The target is an HPr domain-containing protein from Eubacteriales.

Target sequence: MLKKDVFFRTMSDIQNFNKIAFRCDYDVDLQQGKYLVDAKSIMGIFSMDVGKPLVLVLHTEEEEELLKFQDYFKEEIEG

Starting nanobody, numbered sequentially along the chain: QVQLVESGGGLVQAGGSLRLSCAASGRTSDILVMGWFRRAPGKEREFVATINFASNRRFYTDSVKGRFTISRDHAKNTVSLQMNSLRPEDTAVYYCAAFVAFRRGGTLETEDYWGQGTRVTVSA

Here is the predicted structure of the unmutated complex.
């Protein structure tokens, strides 16, 4: 499993993030503390405190898959 | 199992107001979030507003902030969307949605429920 901190800046981020997760062939989760939801469920995402950082969990070993979500990474990334 | 029934849609002139209502029935004690989505002709369904039942936090898409207000009646498991200052671009079918989560045998199980939709038409 791959993990990365993410943060949604706008409601459009949430919708676009969900679309990317839906296309993944593997399970995609968001975690906040002990609470874990299926990121393919947009209503599930809204059950979390989306105004705070979340942990993206990809159920894959392919590290390149994280790049699909890079627009939502909490940290800045140099190009 | 949860059933969602929307009401309150209709035709209104620009600048007018409508109030949509969504009543949830069935196993409503496990509902965590309710909200409204809309689908305009030729567009994908988009988020409009949600209310989290645990935190009472409300979220709105940017285009409706200050004009739309989501509210909840705790006793009836009903959510409403007060839509003020309506514009032609608000024309859409509005869908109520609910997110349910419960534990069975230590496993968290989740389900999404959607209403049939109610049409809102805003004329110029």
């Amino acid at each position: 499993m791959l993990k990365k901190d993410v943060f949604f800046r706008t409601m459009s981020d949430i919708q676009n993030f969900n679309k990317i997760a839906f296309r993944c062939d593997y399970d995609v989760d968001l975690q906040q503390g002990k609470y874990l939801v299926d990121a393919k469920s947009i209503m599930g995402i809204f059950s979390m405190d989306v105004g705070k950082p979340l942990v993206l969990v990809l159920h894959t070993e392919e590290e390149e898959e994280l790049l699909k979500f890079q627009d939502y990474f909490k940290e800045e990334i140099e190009g | 199992q949860v059933q969602l029934v929307e009401s309150g849609g209709g035709l209104v002139q620009a600048g007018g107001s409508l109030r949509l209502s969504c009543a949830a029935s069935g196993r409503t004690s496990d509902i965590l979030v309710m909200g409204w989505f809309r689908r305009a002709p030729g567009k994908e369904r988009e988020f409009v507003a949600t209310i989290n039942f645990a935190s009472n936090r409300r979220f709105y898409t940017d285009s409706v902030k200050g004009r739309f207000t989501i509210s909840r009646d705790h006793a009836k498991n009903t959510v409403s969307l007060q839509m003020n200052s309506l514009r032609p671009e608000d024309t859409a079918v509005y869908y109520c949605a609910a997110f349910v989560a419960f534990r069975r045998g230590g496993t968290l199980e989740t389900e999404d429920y959607w209403g049939q939709g109610t049409r809102v038409t805003v004329s110029a």

All structures and outcomes here are computed predictions, not experimental measurements.

Problem: How does predicted affinity change with binder Phe59 to Met in CDR2?

Solution: It holds steady, and the starting design remains the incumbent. Methionine keeps the ring's contacts with target Met11 and Val50 and adds Phe46, suggesting that either hydrophobic side chain suits this patch.

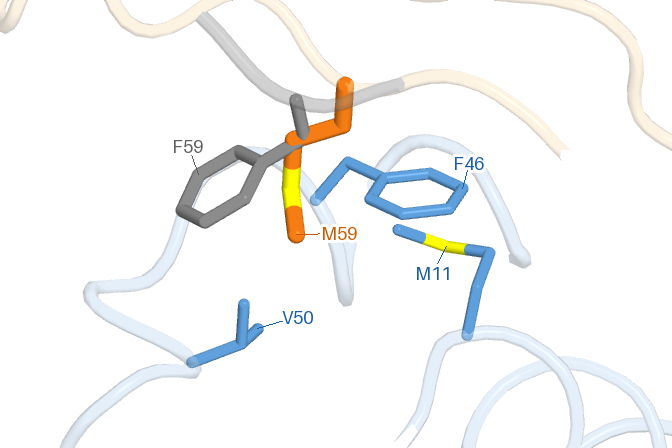
Phe59 to Met, with the old side chain gray, the new one orange, and target Met11, Phe46 and Val50 blue. Here and below, any dashes link polar atoms that lie close in one sampled model; the text follows the consensus of the predictions, so the two can differ.

Problem: Is Gly35 to Ala in CDR1 predicted to improve on the incumbent?

Solution: No, they are roughly equal. The added methyl rests against target Met43, which glycine only grazes, but binder Glu44 loses its salt bridge to target Lys19, and binder Phe47 its backbone hydrogen bond to target Gln15.

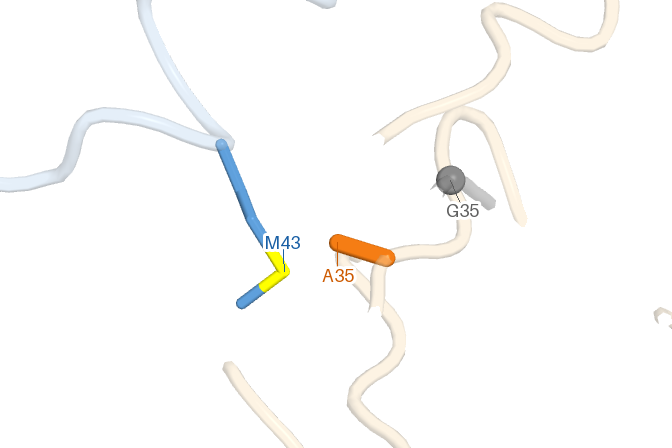
Gly35 to Ala beside target Met43.

Problem: Following Phe99 to Trp and Leu108 to Val in CDR3, how does binding compare?

Solution: It is predicted to be worse, and the candidate cannot be placed reliably. Phe99 lies against target Met43, Gly44 and Ser47, where tryptophan may be too bulky, though shortening Leu108 near target Tyr35 could also matter.

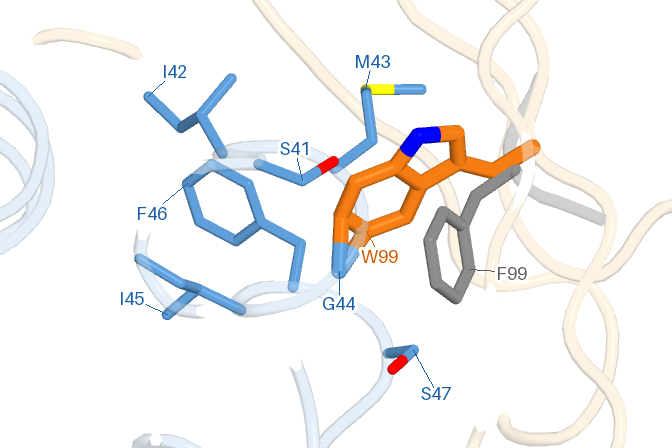
Phe99 to Trp with target Ser41 through Ser47.

Problem: What happens to predicted affinity with Leu32 to Tyr and Val33 to Asp in CDR1?

Solution: It falls, and the modelled arrangement is uncertain. Leu32 only brushes target Tyr35, whereas Val33 nestles among target Met43, Phe46 and Ser47. Burying a charge there is a plausible cost, but neither substitution is tested alone.

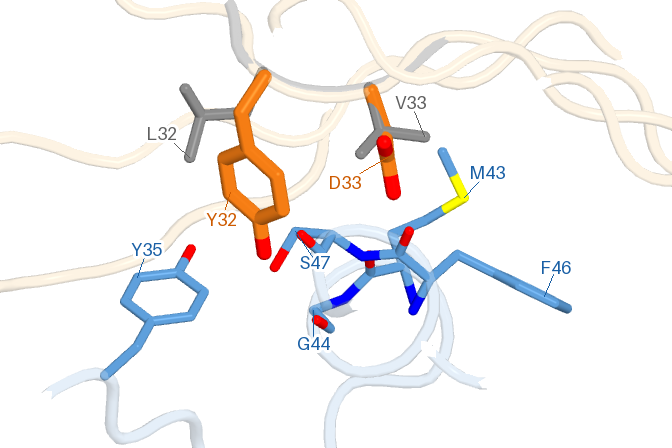
Val33 to Asp and Leu32 to Tyr, laid onto the incumbent's pose, with target Tyr35, Met43, Phe46 and Ser47.

Problem: Are Ala101 to Arg and Asp112 to Glu in CDR3 a predicted improvement?

Solution: Yes, a large one, and this candidate becomes the incumbent. Arg101 lies against target Tyr35, where alanine has no lasting contact. The longer Glu112 retains the hydrogen bond to target Ser41 and also reaches Met43. Binder Leu108 settles onto target Tyr35 too, although binder Glu44 loses its salt bridge. The credit belongs to the pair.

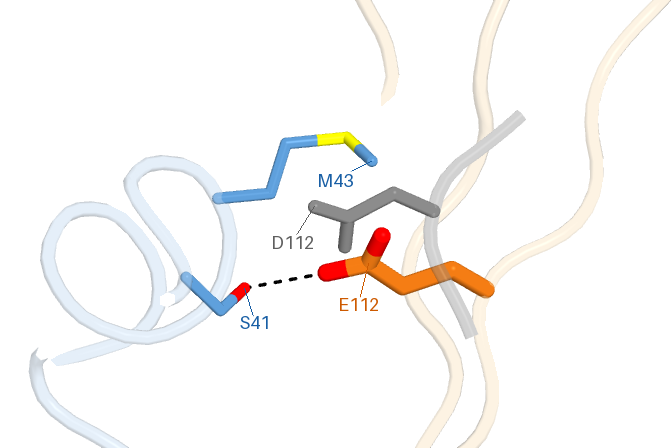
Asp112 to Glu with target Ser41 and Met43.

Problem: How does the binder fare after Val33 to Leu in CDR1, with Thr50 to Tyr and Arg57 to Phe in CDR2?

Solution: It is predicted to bind far worse. Leu33 and Tyr50 touch target Phe46, but binder Asn52 and Phe59 lose their contacts with it, and Phe57 finds no stable partner. The larger side chains may crowd out their neighbours.

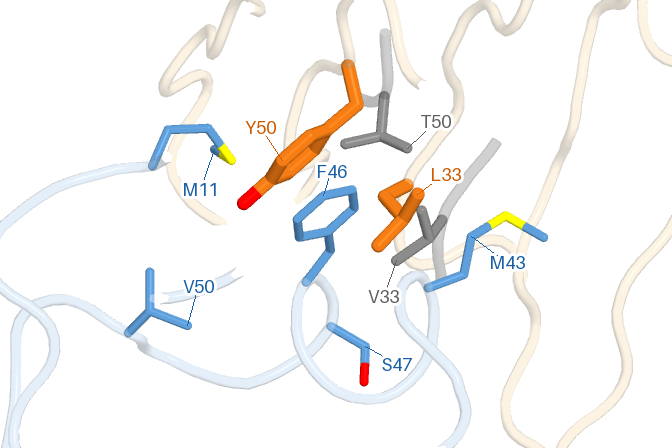
Val33 to Leu and Thr50 to Tyr with target Met43, Phe46 and Ser47.

Problem: What change in predicted affinity results from Thr50 to Gly, Ala54 to Ile and Phe59 to Met in CDR2?

Solution: It rises, and all three carry forward. Gly50 largely withdraws from target Phe46, which binder Val33, Asn52 and Arg57 now press against. Met59 spreads across target Met11, Ile14, Gln15, Ile42 and Phe46, while position 54 remains without a steady contact. Since Met59 alone was neutral earlier, glycine may make room for this repacking, though a role for Ile54 cannot be excluded.

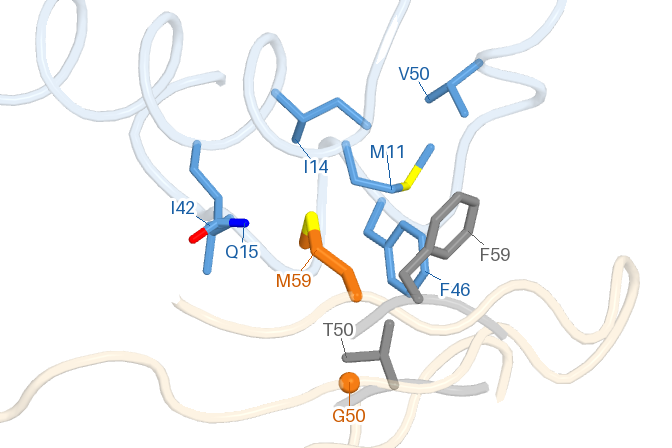
Phe59 to Met and Thr50 to Gly with target Met11, Ile14, Gln15, Ile42 and Phe46.

Problem: Is a candidate with Arg57 to Tyr and Arg58 to Gln in CDR2, plus Arg101 to Asn in CDR3, expected to beat the incumbent?

Solution: No, it is a large predicted step backward, with no dependable placement. In the incumbent, Arg57 leans on target Phe46 and Arg101 on target Tyr35, while Arg58 is peripheral. Losing arginine packing against aromatic rings may be responsible.

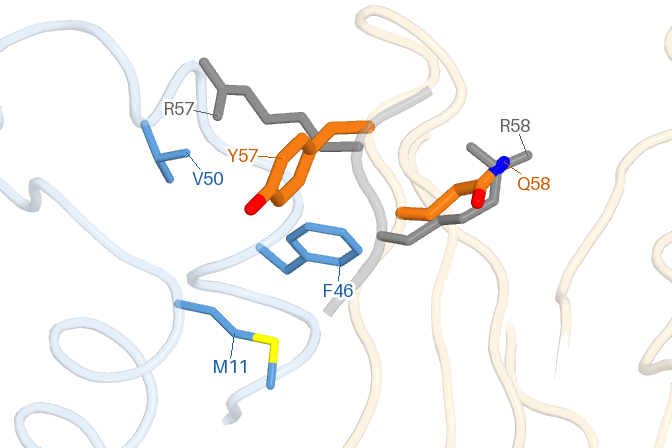
Arg57 to Tyr and Arg58 to Gln with target Met11, Phe46 and Val50.

Problem: Following Arg57 to Ile alone, how does binding compare?

Solution: It is predicted to be worse, although isoleucine touches target Met11 as well as Phe46. Elsewhere, binder Lys65 loses its hydrogen bond to target Ser12, and binder Arg103 approaches the likewise positive target Lys34. These shifts may outweigh the added hydrophobic contact.

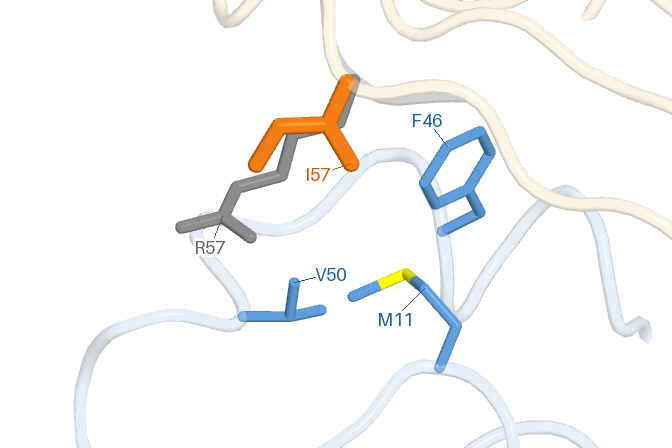
Arg57 to Ile with target Met11, Phe46 and Val50.

Problem: How does predicted affinity respond to Met59 to Asp in CDR2 and Arg101 to Tyr in CDR3?

Solution: It falls sharply, and no trustworthy complex emerges. Aspartate probably suits methionine's mostly nonpolar site poorly, but replacing the arginine on target Tyr35 may contribute too.

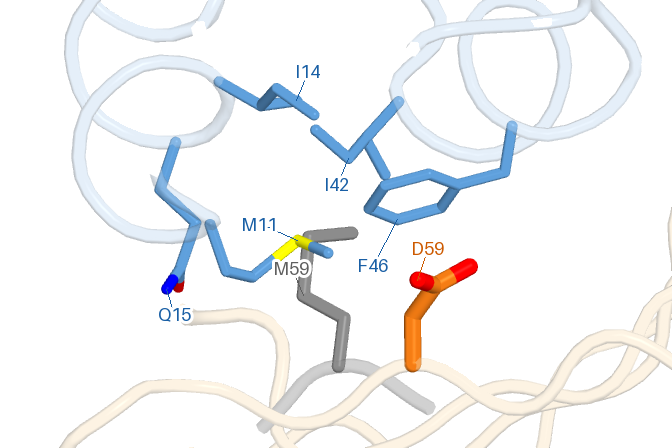
Met59 to Asp with target Met11, Ile14, Gln15, Ile42 and Phe46.

Problem: Are Gly50 to Asn and Arg58 to Gly in CDR2, with Glu112 to Met in CDR3, a predicted improvement?

Solution: No, they are a large step backward. Met112 still meets target Met43 but loses the hydrogen bond to Ser41. Asn50 presses on target Phe46, Gly58 gives up glancing contacts, and binder Phe37 and Phe47 leave target Ile42. Both the missing bond and the refilled space at position 50 are plausible causes.

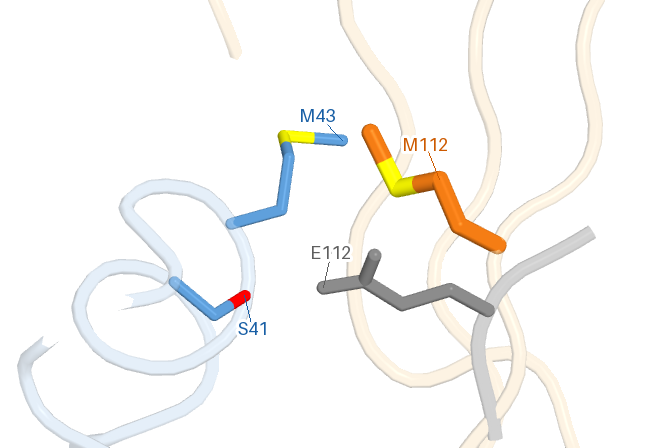
Glu112 to Met with target Ser41 and Met43.

Problem: After Leu32 to Ala in CDR1, how does the candidate compare with the incumbent?

Solution: It is predicted to bind comparably and is not adopted. Alanine loses most of leucine's contact with target Ser47, while binder Arg101 gains a hydrogen bond to that residue's backbone, perhaps compensating.

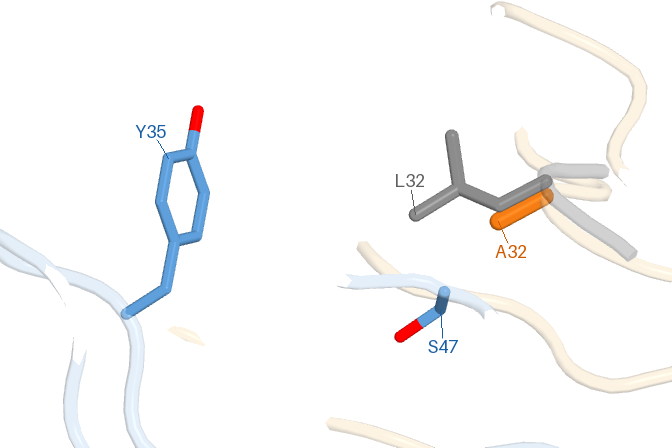
Leu32 to Ala with target Tyr35 and Ser47.

Problem: What does Arg103 to Phe in CDR3 do to predicted affinity?

Solution: Predicted affinity rises, giving a new incumbent. Neither side chain touches the target consistently, so direct contacts do not explain the gain. Binder Leu108 regains target Tyr35, and removing a positive charge that can stray near target Lys34 may help.

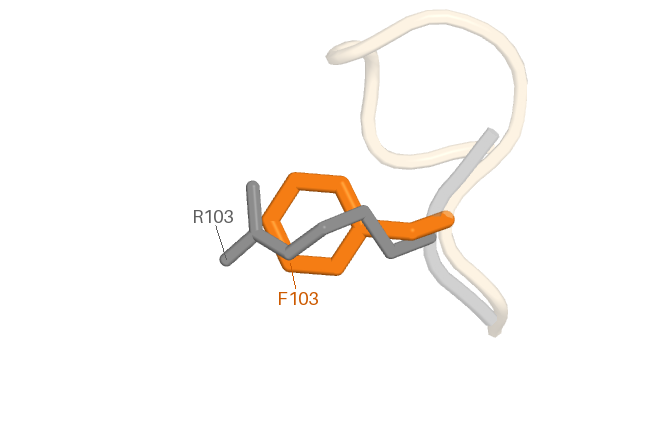
Arg103 to Phe, with no target residue near enough to draw.

Problem: Is Asn56 to Gly in CDR2 predicted to improve on the incumbent?

Solution: No, they are roughly equal, and asparagine stays. Neither residue holds a contact with the target, so this side chain appears dispensable.

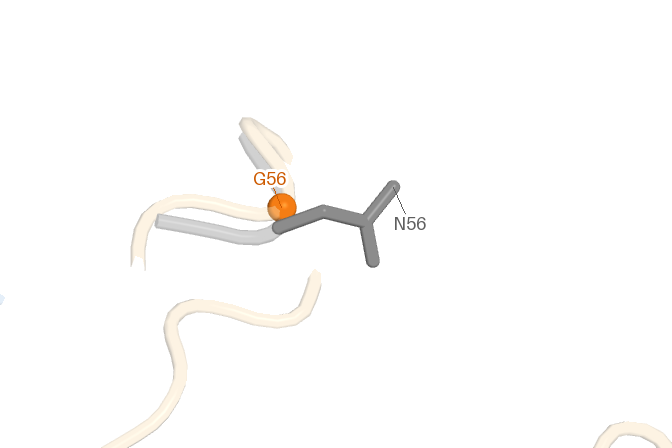
Asn56 to Gly, with no target residue near enough to draw.

Problem: Following Ser55 to Thr in CDR2, how does binding compare?

Solution: It is predicted to be worse. Neither residue engages the target steadily. Binder Lys65 loses its hydrogen bond to target Ser12, but the contacts do not reveal how an extra methyl would cause that.

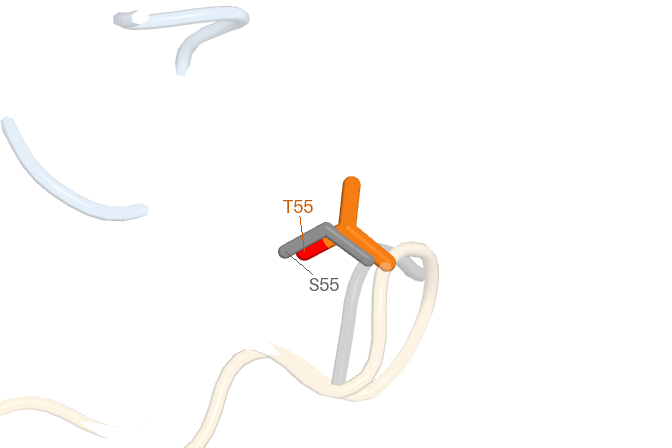
Ser55 to Thr, with no target residue near enough to draw.

Problem: How does predicted affinity change on reverting Met59 to Phe in CDR2?

Solution: It holds steady, and methionine stays. Phenylalanine keeps target Met11 and Phe46 and trades Ile14, Gln15 and Ile42 for Val50. Binder Phe47 also moves onto target Met11 and Phe46, suggesting an alternative, similarly effective packing.

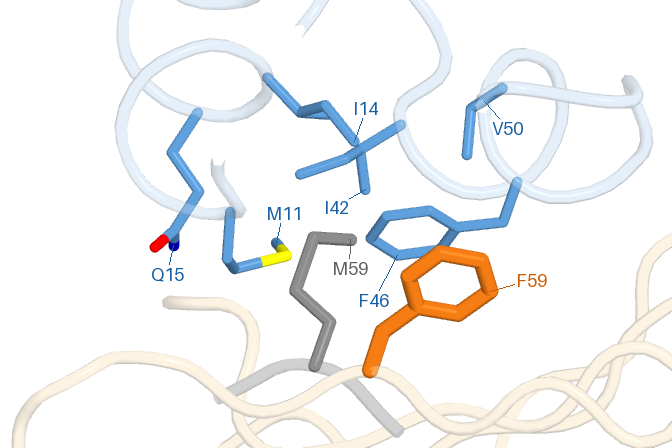
Met59 to Phe with target Met11, Ile14, Gln15, Ile42, Phe46 and Val50.

The best design overall is the candidate that introduces Arg103 to Phe, on top of Thr50 to Gly, Ala54 to Ile, Phe59 to Met, Ala101 to Arg and Asp112 to Glu. It is predicted to bind far better than the starting nanobody, with a confidently modelled interface.

Final sequence: QVQLVESGGGLVQAGGSLRLSCAASGRTSDILVMGWFRRAPGKEREFVAGINFISNRRMYTDSVKGRFTISRDHAKNTVSLQMNSLRPEDTAVYYCAAFVRFFRGGTLETEEYWGQGTRVTVSA

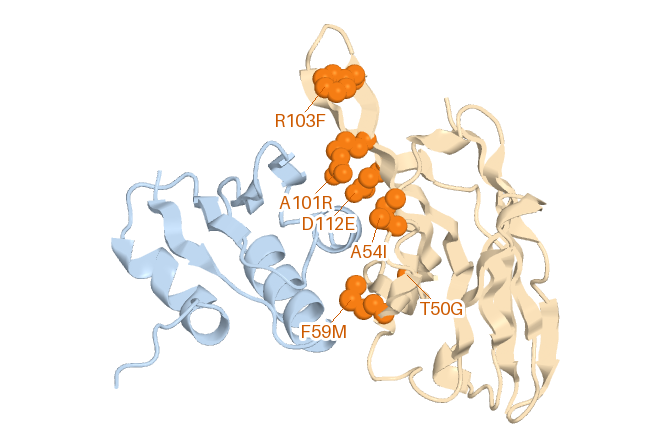
The final complex, with the target pale blue, the binder pale orange, and side chains that differ from the start as orange spheres.

The predictions favor a binder that covers the target's helical surface around Ile42, Met43 and Phe46 with nonpolar side chains: binder Val33, Phe37, Phe47, Ala97 and Phe99, plus methionine or phenylalanine at 59. Around this core, they favor binder Arg57 against target Phe46, binder Arg101 and Leu108 against target Tyr35, and hydrogen bonds from binder Glu112 and Lys65 to target Ser41 and Ser12, respectively. They also prefer glycine at binder position 50 and phenylalanine over arginine at 103, though the support for Gly50, Arg101 and Glu112 comes only from combined substitutions.

On the binder, the predictions argue directly against isoleucine at 57 and threonine at 55. Less certainly, since these come in groups, they disfavor aspartate at 33 or 59, extra bulk at 50 or 99, and a side chain at 112 that gives up the hydrogen bond to target Ser41.